Student: The target is an IreB family regulatory phosphoprotein from unclassified Lachnospiraceae, or possibly one domain of it. Its site spans helices and loops, mixing charged and hydrophobic side chains.

Target sequence: MASIDQTQFFKVEQERPLSASEILEIVYRANVEKGYDAVNQITGYLVSDDPTYITSHNDARKMVRRIERDEIIEELLLSYAKVKGWN

Starting nanobody: QVQLVQSGGGLVQAGGSLRLSCAASVRLSSLILVGWYRQAPGKQRELVADILSSGSTNYADSGKGRFTISRDNAKNTVYLQMNRLKPEDTAVYYCHALLYDPDDPDAWGQGTQVTVSS

Predicted structure:
Amino acid sequence: MASIDQTQFFKVEQERPLSASEILEIVYRANVEKGYDAVNQITGYLVSDDPTYITSHNDARKMVRRIERDEIIEELLLSYAKVKGWN
Amino acid sequence: QVQLVQSGGGLVQAGGSLRLSCAASVRLSSLILVGWYRQAPGKQRELVADILSSGSTNYADSGKGRFTISRDNAKNTVYLQMNRLKPEDTAVYYCHALLYDPDDPDAWGQGTQVTVSS
């Protein structure tokens, strides 16, 4: 076997997963930076499952490939419940 | 392909400080995040800190309050300032970047030895 690249070794042992909160932050800021109403654009994506609602600016549209819509909605509801003190 | 070139590190006495640098071959805004992992002999690699393209920072508990991550977008460079170093911080430190396309492999720096003597 050819030698095992140390870069490949580290890649196998550890990945840095992005949280729903981090994905939302990146997508939101990319929309704002491009001049869009980020809430409207993200809502359009969540309702339609059409990723073209998300700007391609800074490859933000590719971020939705890293998470399912129900995971995003769950994060938003948990955050809202916390802010409102329902728990 | 994104290249990360590390500098800094070395031998320091306990209580001392070091600053690690990681220069990217692309603009930092084209990366989801840049940060550091470390690996001590016989231990698993662990996250130390990272900074997102938004500017938000994350710190592992082991260095929280002692380590500060920052960036200079004009130089495409991320810094890890490590203060009040302890022998437990001895490890090889690796710069890491996460790319937007999930099919692209992560970028890793070459590694920098940090040794903290008591």
């Amino acid at each position: 076997m050819a030698s095992i690249d140390q870069t490949q070794f580290f890649k196998v042992e550890q990945e840095r997963p992005l949280s729903a909160s981090e994905i939302l932050e990146i997508v939101y800021r990319a929309n704002v930076e491009k001049g869009y109403d980020a809430v409207n654009q993200i809502t359009g994506y969540l309702v339609s499952d059409d990723p073209t609602y998300i700007t391609s600016h800074n490859d933000a549209r590719k971020m939705v490939r890293r998470i399912e819509r129900d995971e995003i909605i769950e994060e938003l509801l948990l955050s809202y419940a916390k802010v409102k003190g329902w728990n | 392909q994104v290249q990360l070139v590390q500098s800094g590190g070395g031998l320091v006495q306990a209580g001392g400080s070091l600053r690690l640098s990681c220069a990217a071959s692309v603009r930092l805004s084209s990366l989801i995040l840049v940060g550091w992992y470390r690996q001590a002999p016989g231990k698993q690699r662990e996250l130390v800190a990272d900074i997102l393209s938004s500017g938000s920072t994350n710190y592992a508990d082991s260095g929280k309050g002692r380590f500060t991550i920052s960036r200079d977008n004009a130089k495409n460079t991320v810094y890890l300032q490590m203060n009040r170093l302890k022998p437990e911080d001895t490890a090889v430190y690796y710069c890491h970047a996460l790319l937007y396309d999930p099919d692209d492999p992560d970028a890793w720096g070459q590694g920098t030895q940090v040794t903290v003597s008591s």

How are variants judged?

Tutor: Each is built on the best design so far and compared with it, and its substitutions are kept only if it comes out ahead. All structures and outcomes are computed, with nothing measured. Numbering is sequential along each chain rather than by an antibody scheme.

Student: What does S29G/D50L do?

Tutor: Computed binding goes down sharply, leaving no reliable pose. Binder Ser29 in CDR1 only grazes target Asn58, whereas Asp50 in CDR2 forms a salt bridge with target Arg16. Leucine cannot pair with that charge, a likely cost, though glycine may also loosen CDR1.

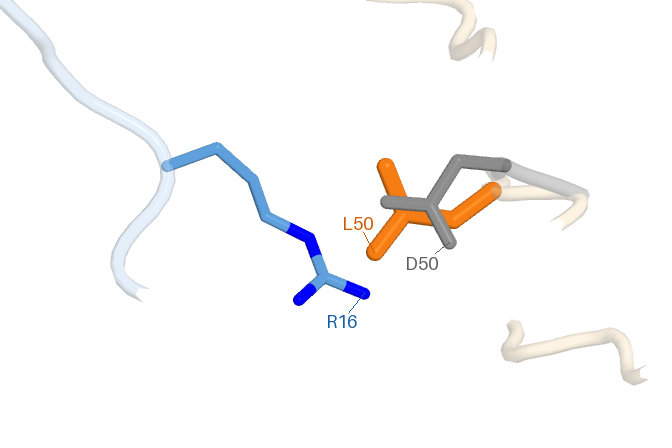
D50L laid onto the earlier pose near target Arg16, with the old side chain gray, the new one orange and the target's residues blue. In every panel, a dashed line is a polar contact in that particular model; the description keeps to bonds found in a majority of the models.

Student: And L98Q?

Tutor: It is expected to be a weaker binder, and its placement is uncertain. Leu98 in CDR3 rests against target Leu18, a hydrophobic neighbor that probably suits polar glutamine poorly.

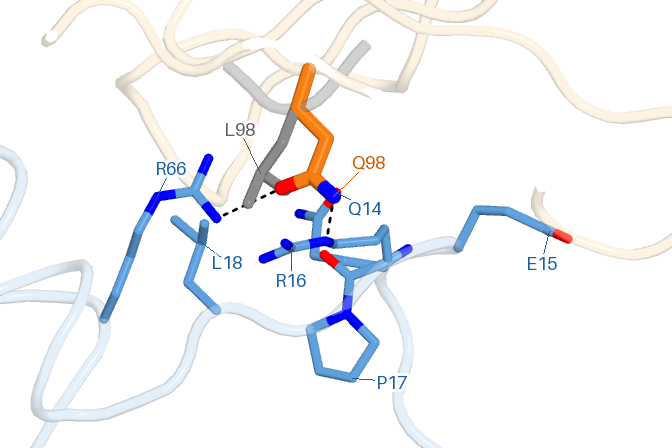
L98Q, with target residues including Arg16, Leu18 and Arg66.

Student: What about L98M/Y100P?

Tutor: The modelled interface improves, so both are kept. Flexible Met98 retains the contact with target Leu18 and also reaches Arg16. Pro100 lies against target Asp59 and Met63, like the tyrosine, and both it and binder Asp101 gain backbone hydrogen bonds to target Arg66. Proline may steady CDR3, but neither substitution can be credited alone.

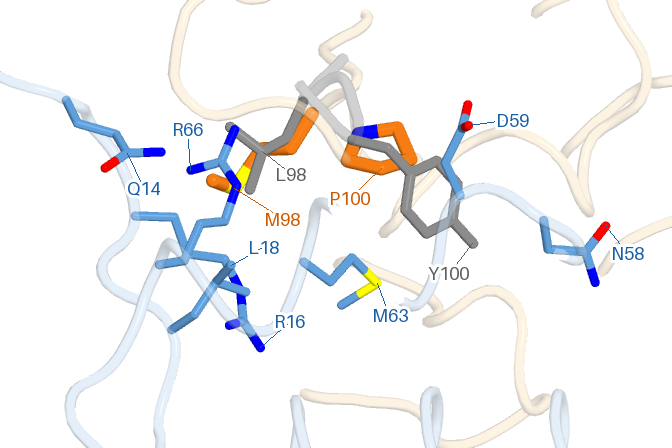
L98M/Y100P, with target residues including Arg16, Leu18, Asp59, Met63 and Arg66.

Student: How does S54N/D101V fare?

Tutor: It comes out far behind in the prediction, with no trustworthy pose. Binder Ser54 hydrogen-bonds to target Glu25, and binder Asp101 forms a salt bridge with target Arg65. Valine removes that charge and asparagine alters the hydrogen bond's reach, so either could matter.

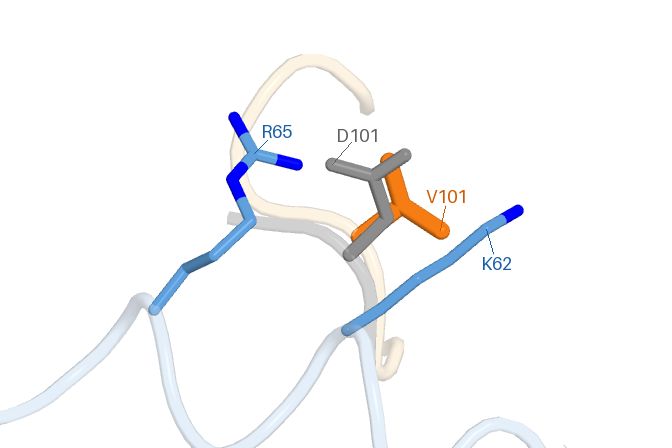
D101V laid onto the earlier pose, near target Lys62 and Arg65.

Student: What happens with S53F?

Tutor: The modelled interface deteriorates badly, and the nanobody cannot be placed confidently. Its Ser53, in CDR2, only brushes target Ile26, but there may be too little room for an aromatic ring.

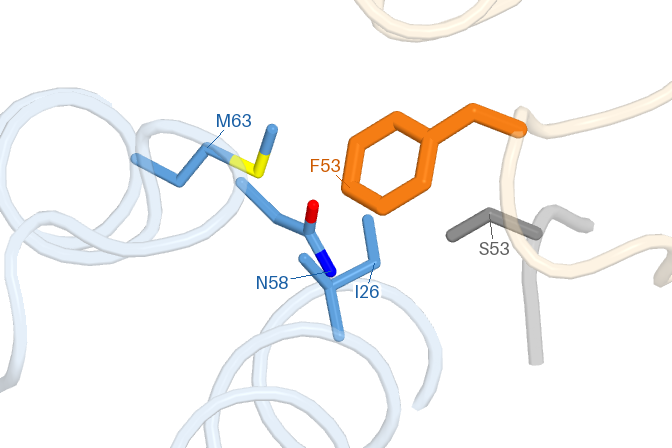
S53F, with target Ile26, Asn58 and Met63.

Student: And S53V/D103N?

Tutor: Computed binding goes down. Val53 does settle against target Ile26, and binder Met98 picks up target Arg66. However, the salt bridge from Asp103 in CDR3 to target Arg65 fades to a glancing contact with neutral asparagine, which plausibly outweighs the added packing.

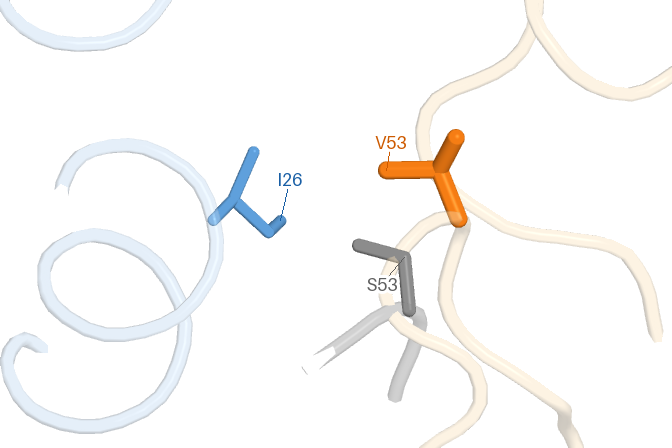
S53V beside target Ile26.

Student: What does I32L/S56I give?

Tutor: This variant is expected to be a much weaker binder and has no dependable pose. Ile32 in CDR1 contacts target Leu18, Met63 and Arg66, while Ser56 in CDR2 hydrogen-bonds to target Glu25. Losing that hydroxyl is a reasonable suspect, though leucine's different shape could contribute.

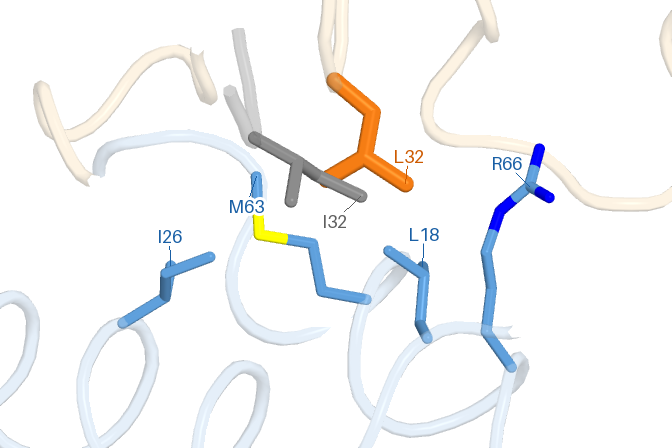
I32L, with target Leu18, Ile26, Met63 and Arg66.

Student: How about N58I in the binder?

Tutor: It falls far behind in the prediction, with its placement unresolved. This CDR2 asparagine only skims target Arg16 in the best design so far, so its contacts do not explain the drop.

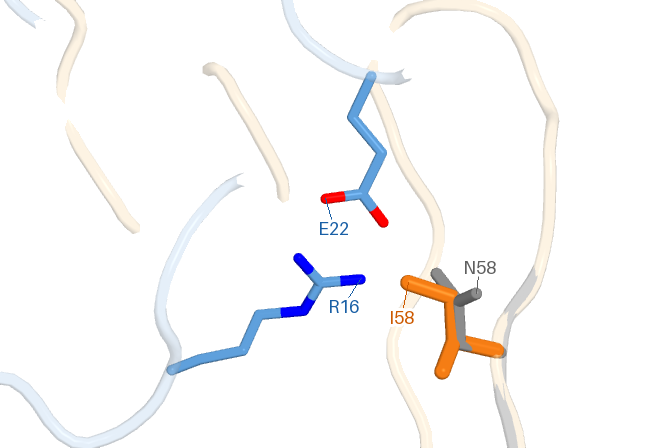
N58I laid onto the earlier pose, near target Arg16 and Glu22.

Student: And D101N?

Tutor: Computed binding drops steeply, and no convincing pose emerges. Asparagine is about the size of aspartate but cannot form its salt bridge with target Arg65. With target Lys62 also adjacent, this single substitution suggests that the negative charge matters.

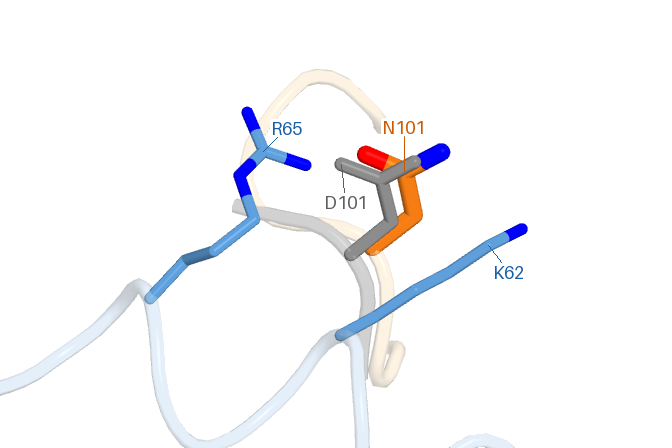
D101N laid onto the earlier pose, near target Lys62 and Arg65.

Student: What comes of L33S/N58V?

Tutor: The modelled interface deteriorates greatly, leaving the pose uncertain. Leu33 in CDR1 leans on target Arg16, which binder Asn58 grazes. Serine offers less packing surface, and valine echoes the unfavorable isoleucine at 58, but their effects cannot be separated.

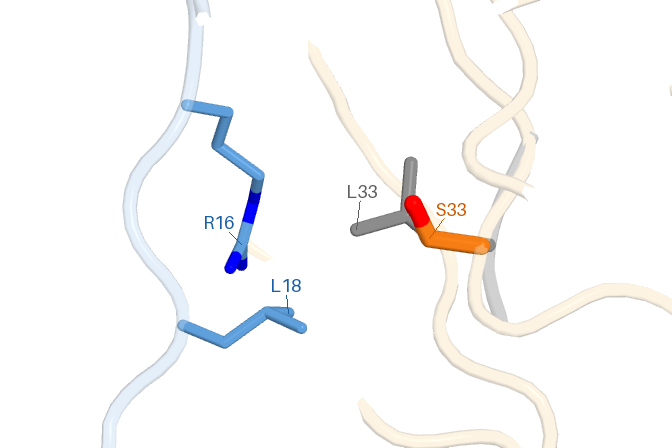
L33S laid onto the earlier pose, near target Arg16 and Leu18.

Student: And S53T/S56L?

Tutor: A far weaker binder is expected, without a reliable pose. Threonine adds bulk near target Ile26, and leucine cannot replace the hydrogen bond from binder Ser56 to target Glu25. That again hints at the hydroxyl's value without isolating it.

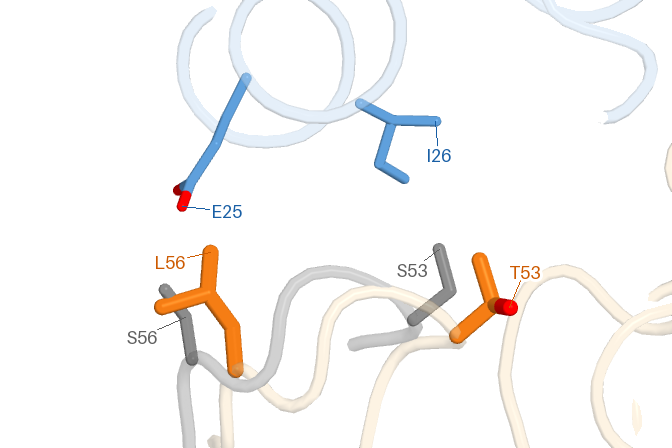
S53T/S56L, with target Glu25 and Ile26.

Student: How does D101P/D106R compare?

Tutor: It lands well behind in the prediction, with no clear placement. Proline removes the charge that pairs with target Arg65 and constrains the backbone. Asp106 in CDR3 has no consistent target contact, making position 101 the likelier cause.

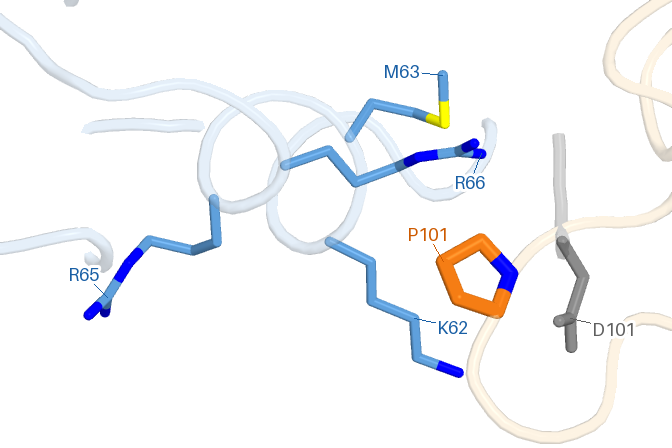
D101P, with target Lys62, Met63, Arg65 and Arg66.

Student: What about D50E/L52F?

Tutor: Computed binding goes down heavily, and the pose becomes unreliable. Binder Asp50 pairs with target Arg16, and binder Leu52 sits against target Glu22. Both substitutions preserve the general chemistry but add size, so this part of CDR2 may need a close fit.

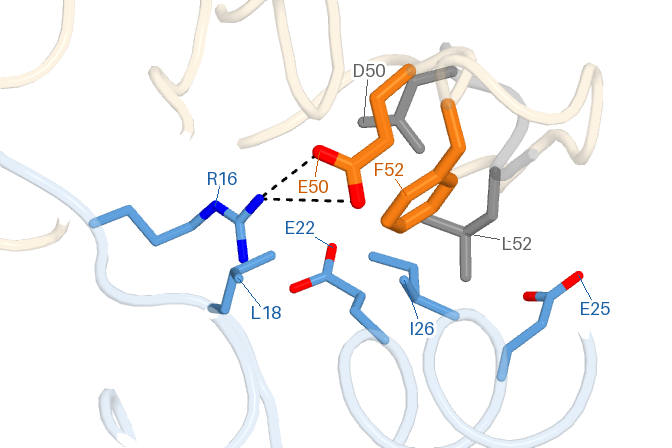
D50E/L52F, with target residues including Arg16, Glu22 and Ile26.

Student: And S29N?

Tutor: It comes out ahead in the prediction and is carried forward. Asn29 brushes target Asn58, like the serine, and now target Glu33 too. Elsewhere, binder Arg27 gains a hydrogen bond to target Asn58 and binder Leu52 meets target Ile26, so the benefit may be indirect.

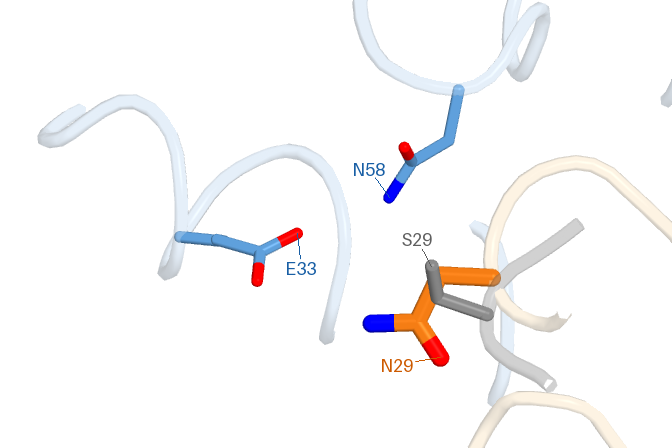
S29N, with target Glu33 and Asn58.

Student: What does L99W/D104Q do?

Tutor: The modelled interface deteriorates. In CDR3, Trp99 keeps the backbone hydrogen bond to target Arg66 without adding contacts, and Gln104 loses the aspartate's faint contact with that arginine. Binder Asp101 trades its backbone bond to target Arg66 for a salt bridge with Lys62. These shifts offer no clear cause.

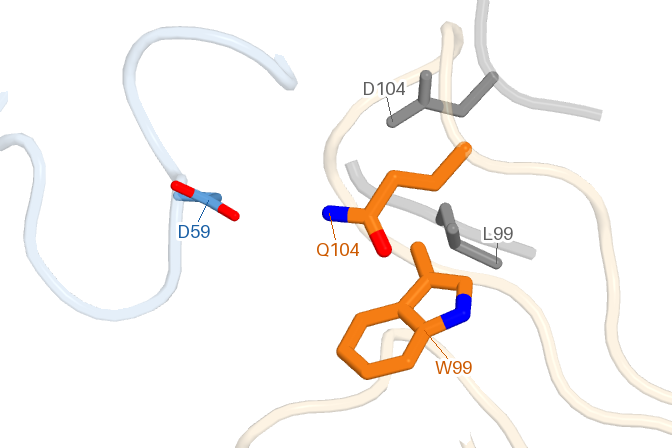
L99W/D104Q, with target Asp59.

Student: How about I32A/D106A?

Tutor: Computed binding goes up, and both are kept. The smaller Ala32 retains target Met63 but gives up Leu18 and Arg66. Ala106 grazes target Glu15, which binder His96 now lies against and hydrogen-bonds to. Binder Asn58 replaces Leu33 against target Arg16, and binder Asp101 loses its backbone bond to target Arg66. Removing an aspartate near a glutamate may relieve repulsion, though either substitution could be responsible.

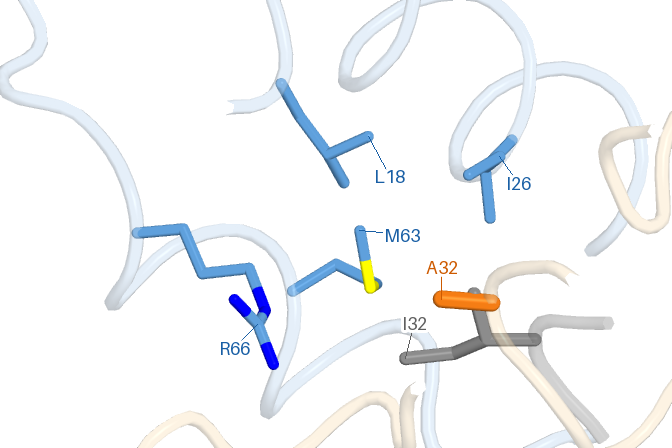
I32A, with target Leu18, Ile26, Met63 and Arg66.

Student: And R27Y/D101Y?

Tutor: It is expected to be a much weaker binder. Tyr27 in CDR1 loses the arginine's hydrogen bond to target Asn58. Tyr101 touches target Lys62 and Arg65 but lacks the aspartate's salt bridges to both. That arginine also loses its contact with binder Pro102 and its salt bridge with binder Asp103.

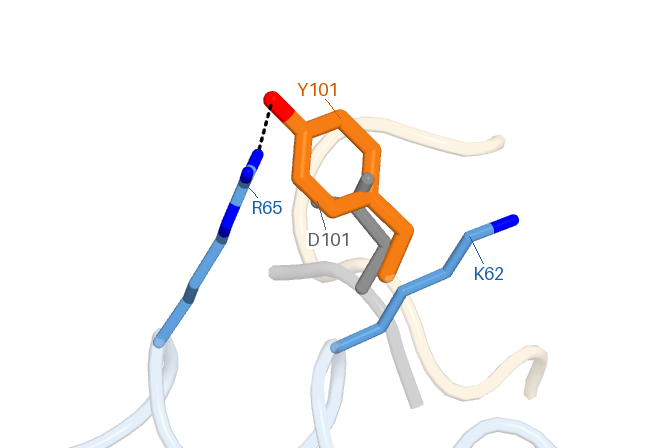
D101Y, with target Lys62 and Arg65.

Student: What happens with D101L?

Tutor: The modelled interface deteriorates severely. Leucine contacts target Lys62 and Arg65 and regains the backbone bond to Arg66, but forms no salt bridges. Binder Pro102 and Asp103 again lose their hold on target Arg65, suggesting that Asp101 also positions its neighbors.

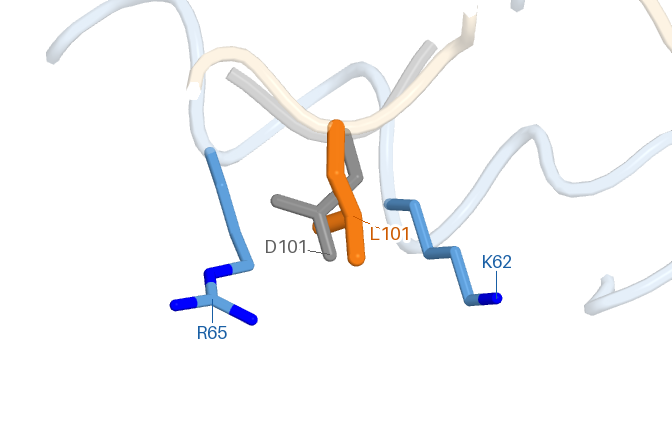
D101L, with target Lys62 and Arg65.

Student: And N29T/D101E?

Tutor: It comes out behind in the prediction. In the best design so far, binder Asn29 hydrogen-bonds to target Glu33, whereas threonine merely brushes target Asn58. Glu101 keeps the salt bridge with target Arg65 but loses Lys62. Retaining the charge may explain why this setback is milder than the others involving position 101.

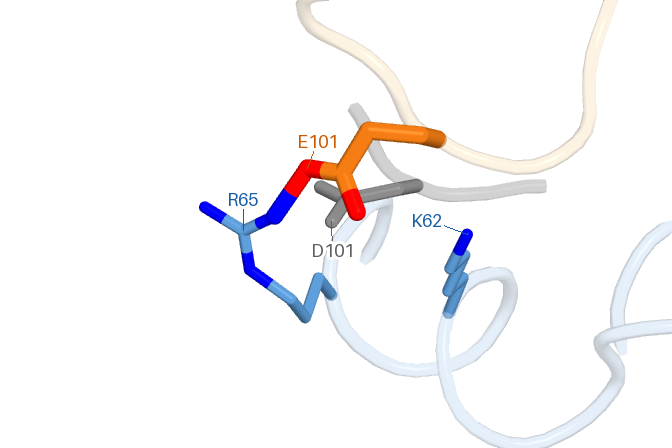
D101E, with target Lys62 and Arg65.

Student: Which design is best overall?

Tutor: The one carrying S29N/I32A/L98M/Y100P/D106A. It comes out far ahead of the start in the prediction, with a confidently modelled interface.

Its sequence: QVQLVQSGGGLVQAGGSLRLSCAASVRLNSLALVGWYRQAPGKQRELVADILSSGSTNYADSGKGRFTISRDNAKNTVYLQMNRLKPEDTAVYYCHAMLPDPDDPAAWGQGTQVTVSS

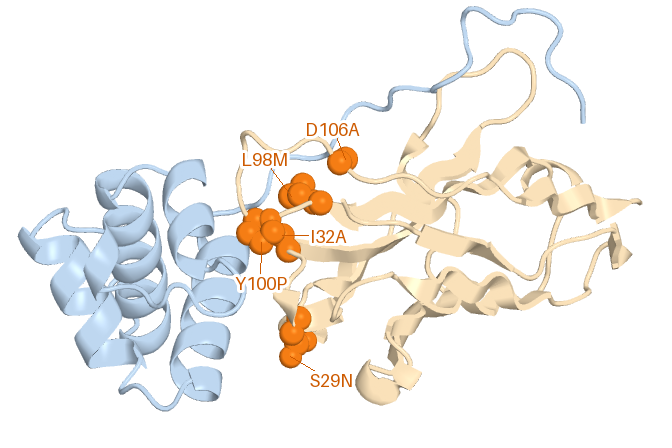
The final complex, with the target pale blue, the binder pale orange and side chains that differ from the start as orange spheres.

Student: So what does this target want from a binder?

Tutor: The predictions favor aspartates facing its positive charges. The clearest case is binder Asp101 with target Lys62 and Arg65. Binder Asp103 also pairs with target Arg65, and binder Asp50 with target Arg16, though evidence for these comes from paired substitutions. The same caution applies to binder Ser54 and Ser56, whose small hydroxyl side chains meet target Glu25.

Around these, the favored design sets Met98 against target Leu18, and compact Ala32 and Pro100 against target Met63, while the CDR3 backbone bonds to target Arg66. Binder Arg27, Asn29 and His96 supply hydrogen bonds to target Asn58, Glu33 and Glu15 respectively, with a small, neutral side chain at binder position 106.

In the binder, the predictions argue against removing the charge at 101, or placing glutamine at 98, phenylalanine at 53 or isoleucine at 58. Less certainly, they discourage hydrophobic side chains at 56 and extra bulk at 50 and 52.